Mutating a minibinder against a carboxymuconolactone decarboxylase-like protein

The target was a carboxymuconolactone decarboxylase-like domain-containing protein from Alphaproteobacteria. Its binding site lay mostly on helices, with a few loop residues alongside, and the binder was a helical miniprotein of 93 residues.

Target sequence, which may be a single domain of the protein: MASKENELLKRAHEARGFHLGVHEIMADANPSAFEQYQTFVESAYTNDGQVDRKTKEFLHIAVNIALATDKAQIIAHMKAANKAGASKEELFEICNLMFVLAGSTALLRAMEAWRLTFREDLPCAYELITEAP

Starting binder: SEEFLRFLRRLLRRTLAANDSFARALAAGDGPLSREVVQSLQQSASQLAYAYGDEAPSPEDAERARRYAHDLFQRMYEEGWTAEQLRRFVQSL

This is the structural model for those sequences.
Amino acid sequence: MASKENELLKRAHEARGFHLGVHEIMADANPSAFEQYQTFVESAYTNDGQVDRKTKEFLHIAVNIALATDKAQIIAHMKAANKAGASKEELFEICNLMFVLAGSTALLRAMEAWRLTFREDLPCAYELITEAP
Amino acid sequence: SEEFLRFLRRLLRRTLAANDSFARALAAGDGPLSREVVQSLQQSASQLAYAYGDEAPSPEDAERARRYAHDLFQRMYEEGWTAEQLRRFVQSL
């Protein structure tokens, strides 16, 4: 009988293509606040506005790299950017930008996520290769 | 089906490759997988089943693979598997 809560979770799921356990916690604990949160997220993120979804995904990817979130999250947003029209080459340039913005640790994380997303045939970005070219 | 098993194998390999909690557990060499590492693996597998859902034979198969991975990691936790045992198992697929 929590049909309002289920409707809110469905809405969050459809906006993203998935939803998170935190959304179930929020919907159960305070559906009114969760609805306001979801409305804001749609306006600020999942809907196009003056900044399109592709650019929002680039920003989301950059923030995840800088915060060192799990690579699975970075990969998911690289796929979302790709669905929004980003090329793998554009995403490669975002990875290079992260070196300038946040250093070599950020670059390595970005490049491994990019590799896992688009070029799984290449060696792991962290692999130590001792044989000279 | 063969396509489903191929998707599932790739999902498991990608999950281990993309999960930092697992990488740390593997490097530490500590005993059985912790609850926290297993939950992190389950979360990563859910995100990746969605992210790579277009490679699945159907959306239903992507969800089936997500559920399978979830239950597999849970069973490995309950059976006391180590990170190294899990890595070797997934490599053998």

All structures and effects on binding here were computed, not measured, and reflect a prediction model's assessment of the interface.

The site took in the target's helical residues from K71 to K83, along with R109, L116 and T117, and loop residues such as F18, D70 and E120. Each round mutated the working design, the best binder so far, and was compared with it.

Round 1 changed the binder's A to I at position 18 and Y to K at position 52. A18, in helix 1, lay against target K71 and A72, hydrogen bonding with them backbone to backbone. Y52, in helix 3, rested on target I75 and K79 and hydrogen bonded to the L116 backbone. The pair was predicted to weaken binding greatly and was dropped. No reliable bound structure emerged. Crowding at 18 or lost aromatic packing at 52 could have been responsible.

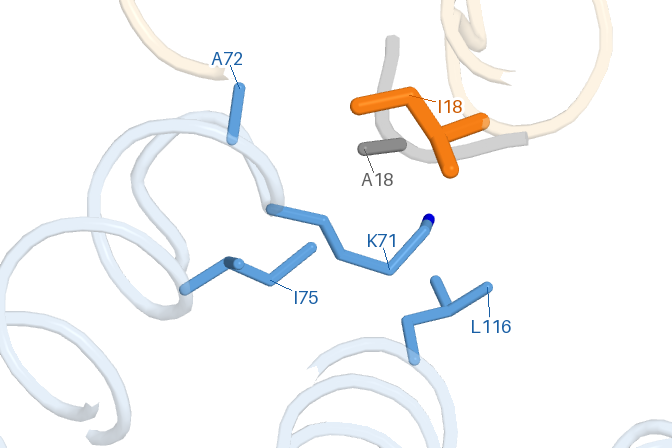
A to I at position 18, with the old side chain gray, the new one orange, and target K71, A72, I75 and L116 blue. Dashes in these pictures mark polar contacts in a single prediction; the discussion ignores those that don't recur across predictions.

Round 2 tried Q to S at position 43, a helix 3 residue without consistent target contacts. The mutation was predicted to be harmless but was not kept. Serine found no partner either. The binder's A18 lost its hydrogen bond to target A72, and its A51 lost contact with target K79, apparently at little cost.

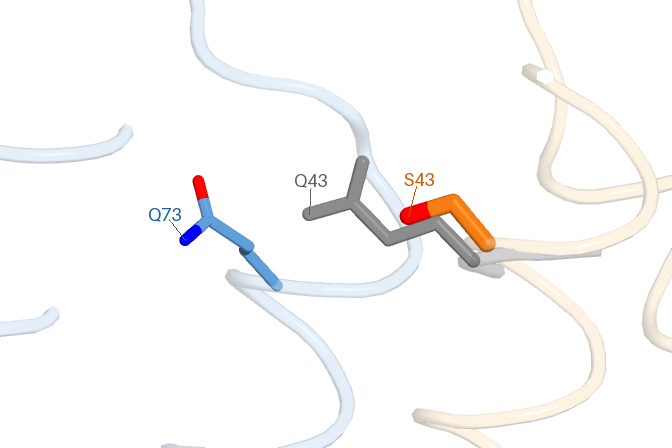
Q to S at position 43, near target Q73.

Round 3 combined A to S at position 18 with D to Y at position 20. A18 sat against target K71 and A72. D20, in helix 2, formed salt bridges with target K71 and R109 and a backbone hydrogen bond to the like-charged D70. This variant was expected to be a much weaker binder and was discarded. It could not be placed on the target with confidence. Removing the acid's attraction to its basic partners was a plausible cause, though serine may have contributed.

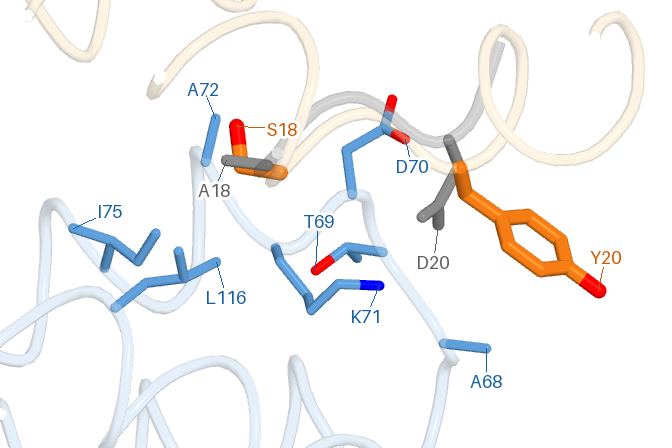
A to S at position 18 and D to Y at position 20, with target residues including D70, K71 and A72.

Round 4 reversed a charge in helix 1, R to E at position 6, where arginine had no regular partner on the target. Predicted binding was about the same, and the working design stood. Glutamate also made no lasting contact. The binder's R10 lost its salt bridge to target E120, and its A17 came off target L116, suggesting that neither contact was essential.

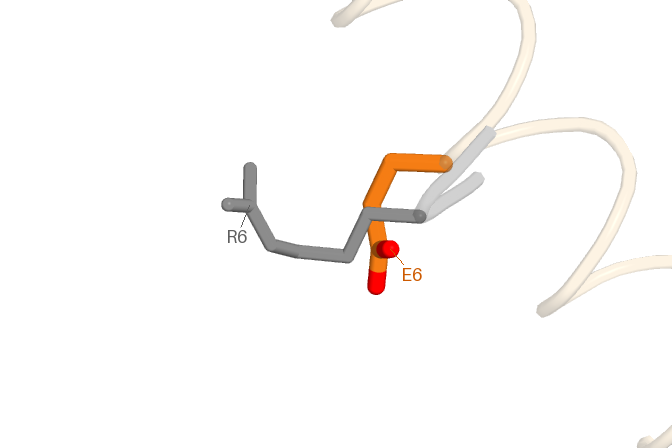
R to E at position 6, with no target residue close enough to show.

Round 5 made R to K at position 10, replacing the helix 1 arginine that paired with target E120. The swap was predicted to be harmless and was not adopted. Lysine kept the charge but not the salt bridge, which again seemed dispensable. Exposed salt bridges often add little, because water competes for both partners.

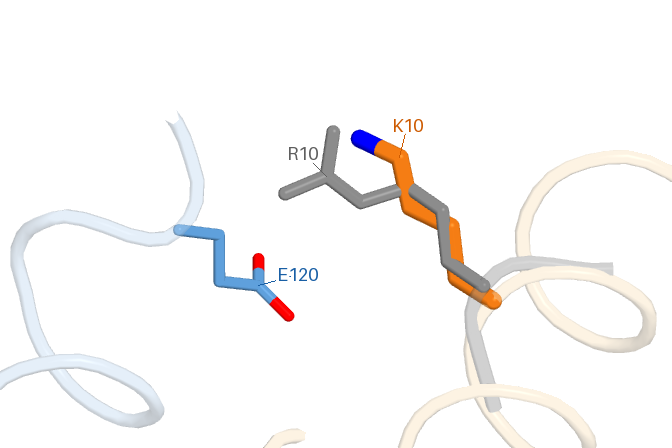
R to K at position 10, beside target E120.

Round 6 paired R to L at position 10 with Y to V at position 52. R10 had reached target E120, while Y52 had touched target I75, K79 and L116. The mutations were predicted to impair binding and were set aside. Leucine only grazed E120, and valine retained just K79. The binder's E55 gained a salt bridge to K79, while its A18 and A51 lost the same contacts as in round 2. Since R10's salt bridge had seemed dispensable, the smaller side chain at 52 was the likelier cause, though it was not tested alone.

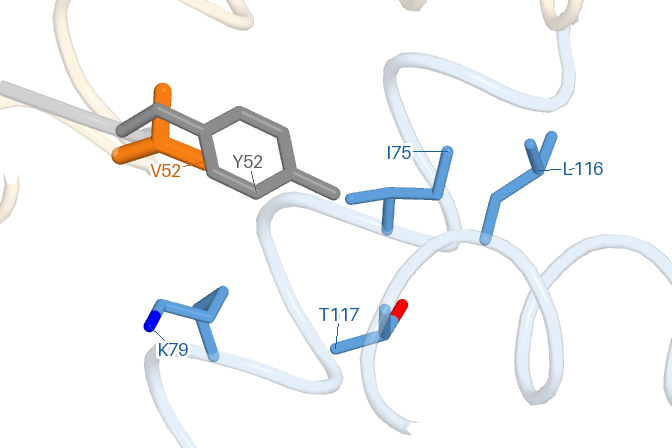
Y to V at position 52, with target I75, K79, L116 and T117.

Round 7 introduced A to E at position 18, where the binder's backbone met target K71 and A72. It was predicted to be very harmful, so alanine stayed. There was no dependable complex to inspect. Glutamate might have been expected to suit the nearby lysine, but such closely apposed backbones probably left little room for a long side chain or the water around its charge.

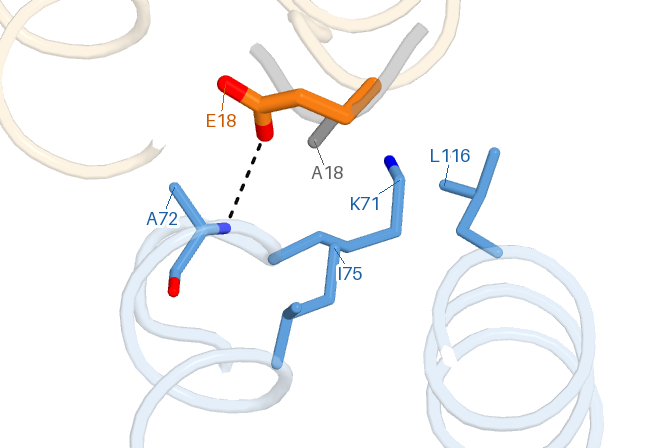
A to E at position 18, with target K71, A72, I75 and L116.

Round 8 brought A to M at position 18 and A to Y at position 51. The first alanine touched target K71 and A72, and the second, in helix 3, touched target A76 and K79. The combination was predicted to weaken binding severely and was rejected. The model settled on no convincing arrangement. Either larger side chain could have held the two surfaces apart.

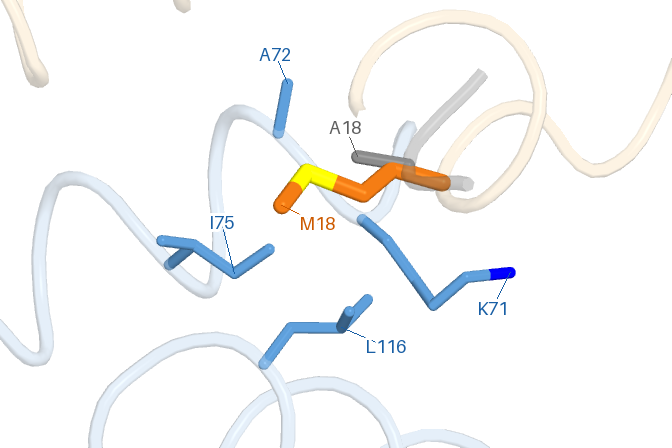
A to M at position 18, facing target K71, A72, I75 and L116.

Round 9 tested A to G at position 18, removing the methyl group that lay against target K71 and A72. This was expected to give a weaker binder and was not kept. Glycine preserved the backbone hydrogen bonds but lost the packing. Alanine's methyl probably filled a small space, and glycine's flexibility may also have loosened the helix.

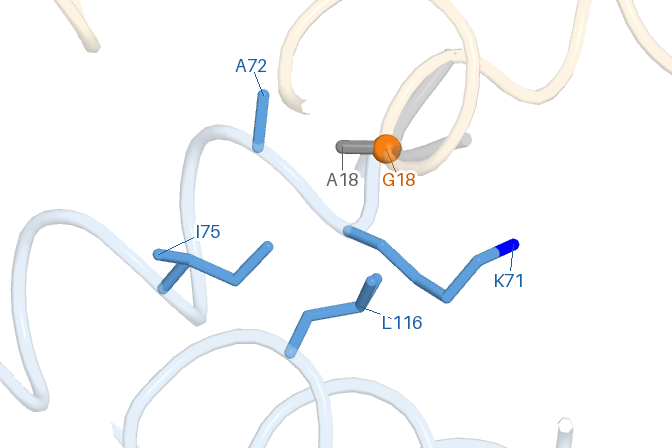
A to G at position 18, beside target K71, A72, I75 and L116.

Round 10 made L to V at position 48, in helix 3, where leucine nestled against target A72 and I75. It was predicted to impair binding, and leucine remained. Valine only brushed A72 and no longer reached I75. The binder's Q47 gained contact with target A72 and a hydrogen bond to the target's Q73 backbone, while binder A17 left target L116. Valine seemed too short for this hydrophobic patch.

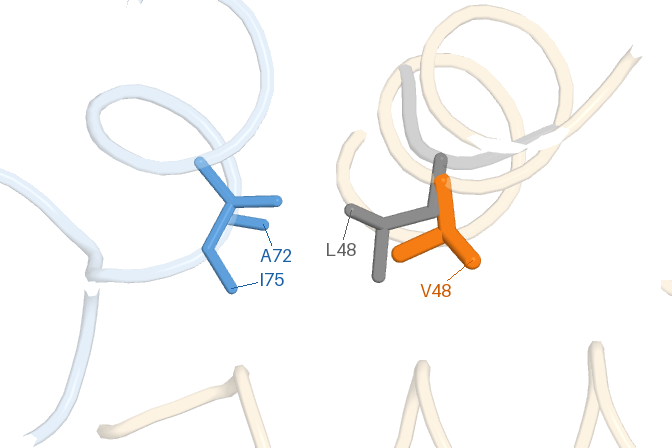
L to V at position 48, with target A72 and I75.

Round 11 combined Q to L at position 47 with Y to F at position 52. Q47, in helix 3, had touched target Q73, and Y52 had covered target I75 and K79 while hydrogen bonding to L116. The pair was predicted to strengthen binding, and both mutations entered the working design. Leucine contacted target F18 and A72 as well as Q73. Phenylalanine gave up the hydrogen bond but kept I75 and K79 and added target T117. Broader nonpolar packing probably explained the gain, although neither mutation could be credited alone.

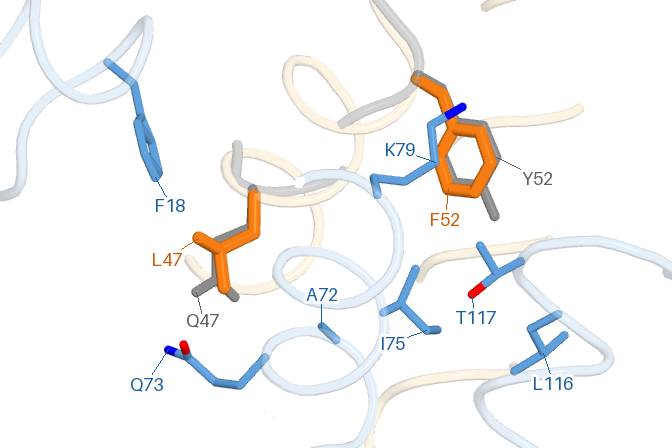
Q to L at position 47 and Y to F at position 52, with target residues including F18, A72, Q73, I75, K79 and T117.

Round 12 tried R to V at position 14, in helix 1, where arginine leaned on target E120 and formed a salt bridge with it. The mutation was predicted to improve binding and was carried forward. Valine made only glancing contact with target I75, L116 and E120. However, the binder's R13 now paired with E120, and its R10 hydrogen bonded to the backbone of target L116 and T117, while its A18 lost the hydrogen bond to target A72. The benefit may have been indirect, with a smaller residue letting nearby arginines settle against the target.

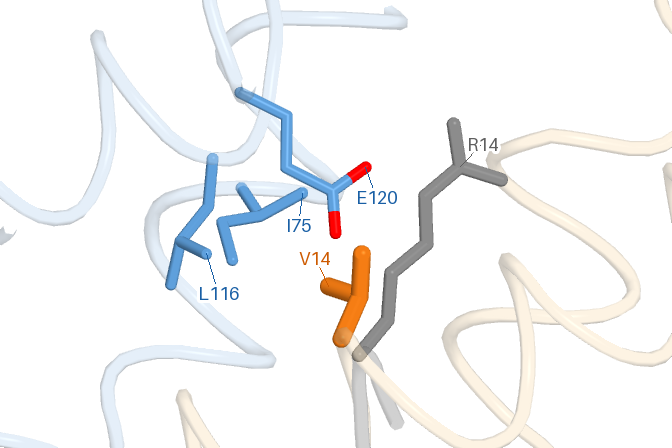
R to V at position 14, with target I75, L116 and E120.

Round 13 changed S to D at position 46, in helix 3, and P to E at position 57, in a loop. Neither original residue consistently touched the target. Together the mutations were predicted to be harmless, and they were not retained. The new acids found no partners, which probably explained the lack of effect.

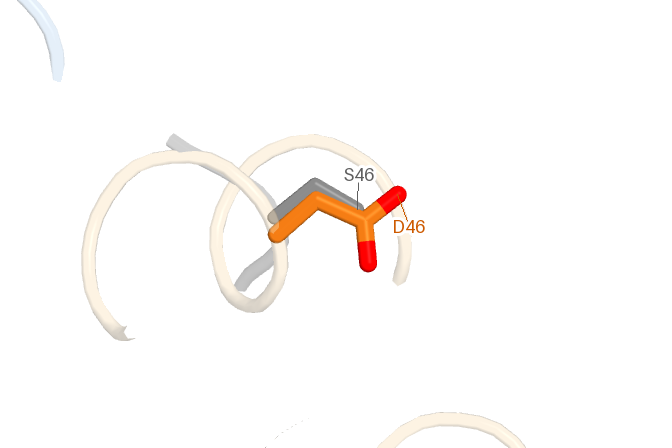
S to D at position 46, with no target residue near enough to draw.

Round 14 introduced A to W at position 18, where the working design's alanine rested on target K71. It was predicted to impair binding greatly and was dropped. The model gave no trustworthy placement, but the result fitted the earlier inference of a space too tight for a large side chain.

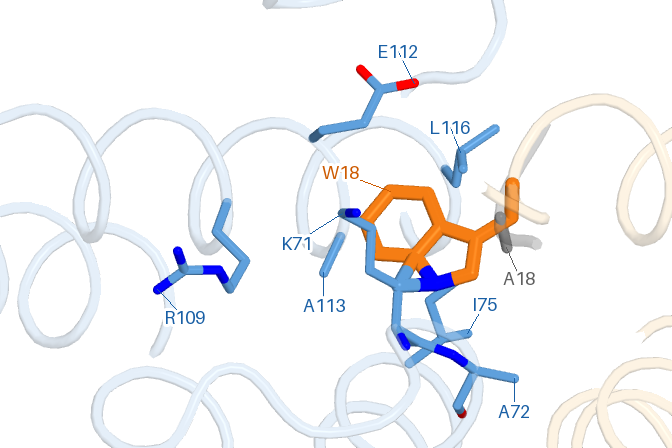
A to W at position 18, among target residues including K71, A72, I75, R109 and L116.

Round 15 paired L to K at position 48 with E to V at position 55. L48 lay on target A72 and I75, and E55, further along helix 3, formed a salt bridge with target K79. The variant was expected to be a far weaker binder and was discarded. Its bound arrangement was uncertain. Placing a charge on a nonpolar patch was probably costly, but removing the acid could also have mattered.

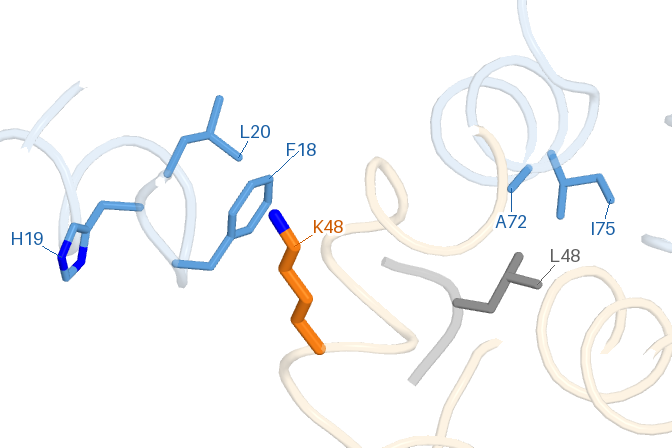
L to K at position 48, overlaid on the working design's pose, with target F18, H19, L20, A72 and I75.

Round 16 tested F to Q at position 52, where the ring spanned target I75, K79 and T117. The mutation was predicted to be harmful, so phenylalanine stayed. Glutamine touched only K79, and the binder's A51 lost its own contact with that lysine. Like valine earlier, glutamine seemed unable to cover the surface that an aromatic ring reached.

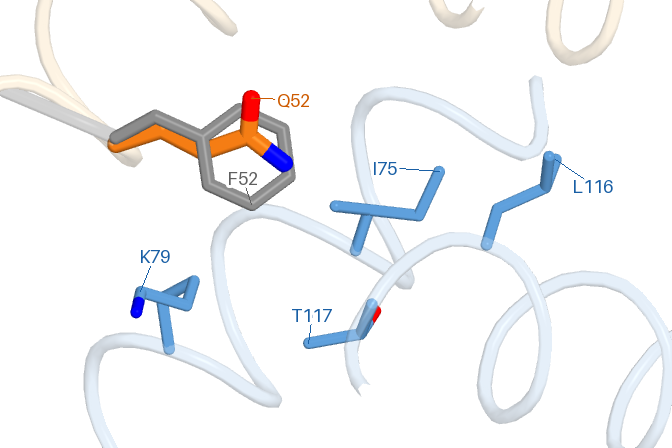
F to Q at position 52, with target I75, K79, L116 and T117.

The best design overall came from round 12 and carried R to V at position 14, Q to L at position 47 and Y to F at position 52. It was expected to be a much stronger binder than the starting design, and its interface was modelled with confidence.

Final binder: SEEFLRFLRRLLRVTLAANDSFARALAAGDGPLSREVVQSLQQSASLLAYAFGDEAPSPEDAERARRYAHDLFQRMYEEGWTAEQLRRFVQSL

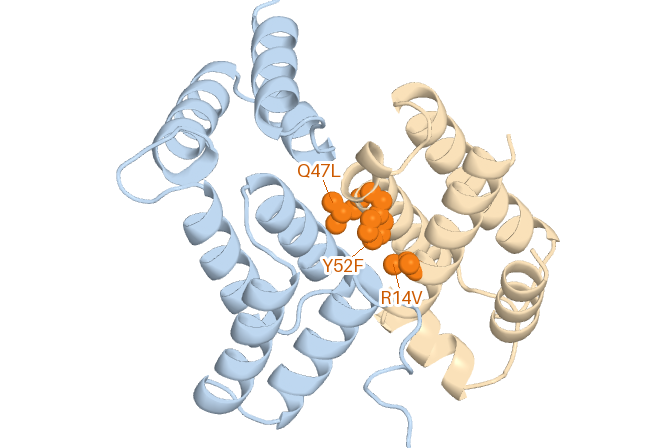
The whole final complex, with the target pale blue, the binder pale orange and the side chains that differ from the start as orange spheres.

Against this target, the predictions favored a nonpolar face on the binder's helix 3. Leucine at 48 covered target A72 and I75, and an aromatic ring at 52 covered I75 and K79. The best combination had phenylalanine there and leucine at 47, reaching target F18. In helix 1, the predictions favored alanine at 18, tight against target K71, and valine over arginine at 14.

Around this core, the binder's D20 paired with target K71 and R109, its D54 and E55 with target K79, and its R10 and R13 with target E120. The case for keeping binder D20, A51 and E55 was less certain, since each was mutated only alongside another residue. The mutations tried at 6, 43, 46 and 57, which lacked consistent contacts, made little predicted difference. Above all, the predictions argued against enlarging or removing the methyl group at 18, shortening or probably charging the side chain at 48, and giving up the ring at 52.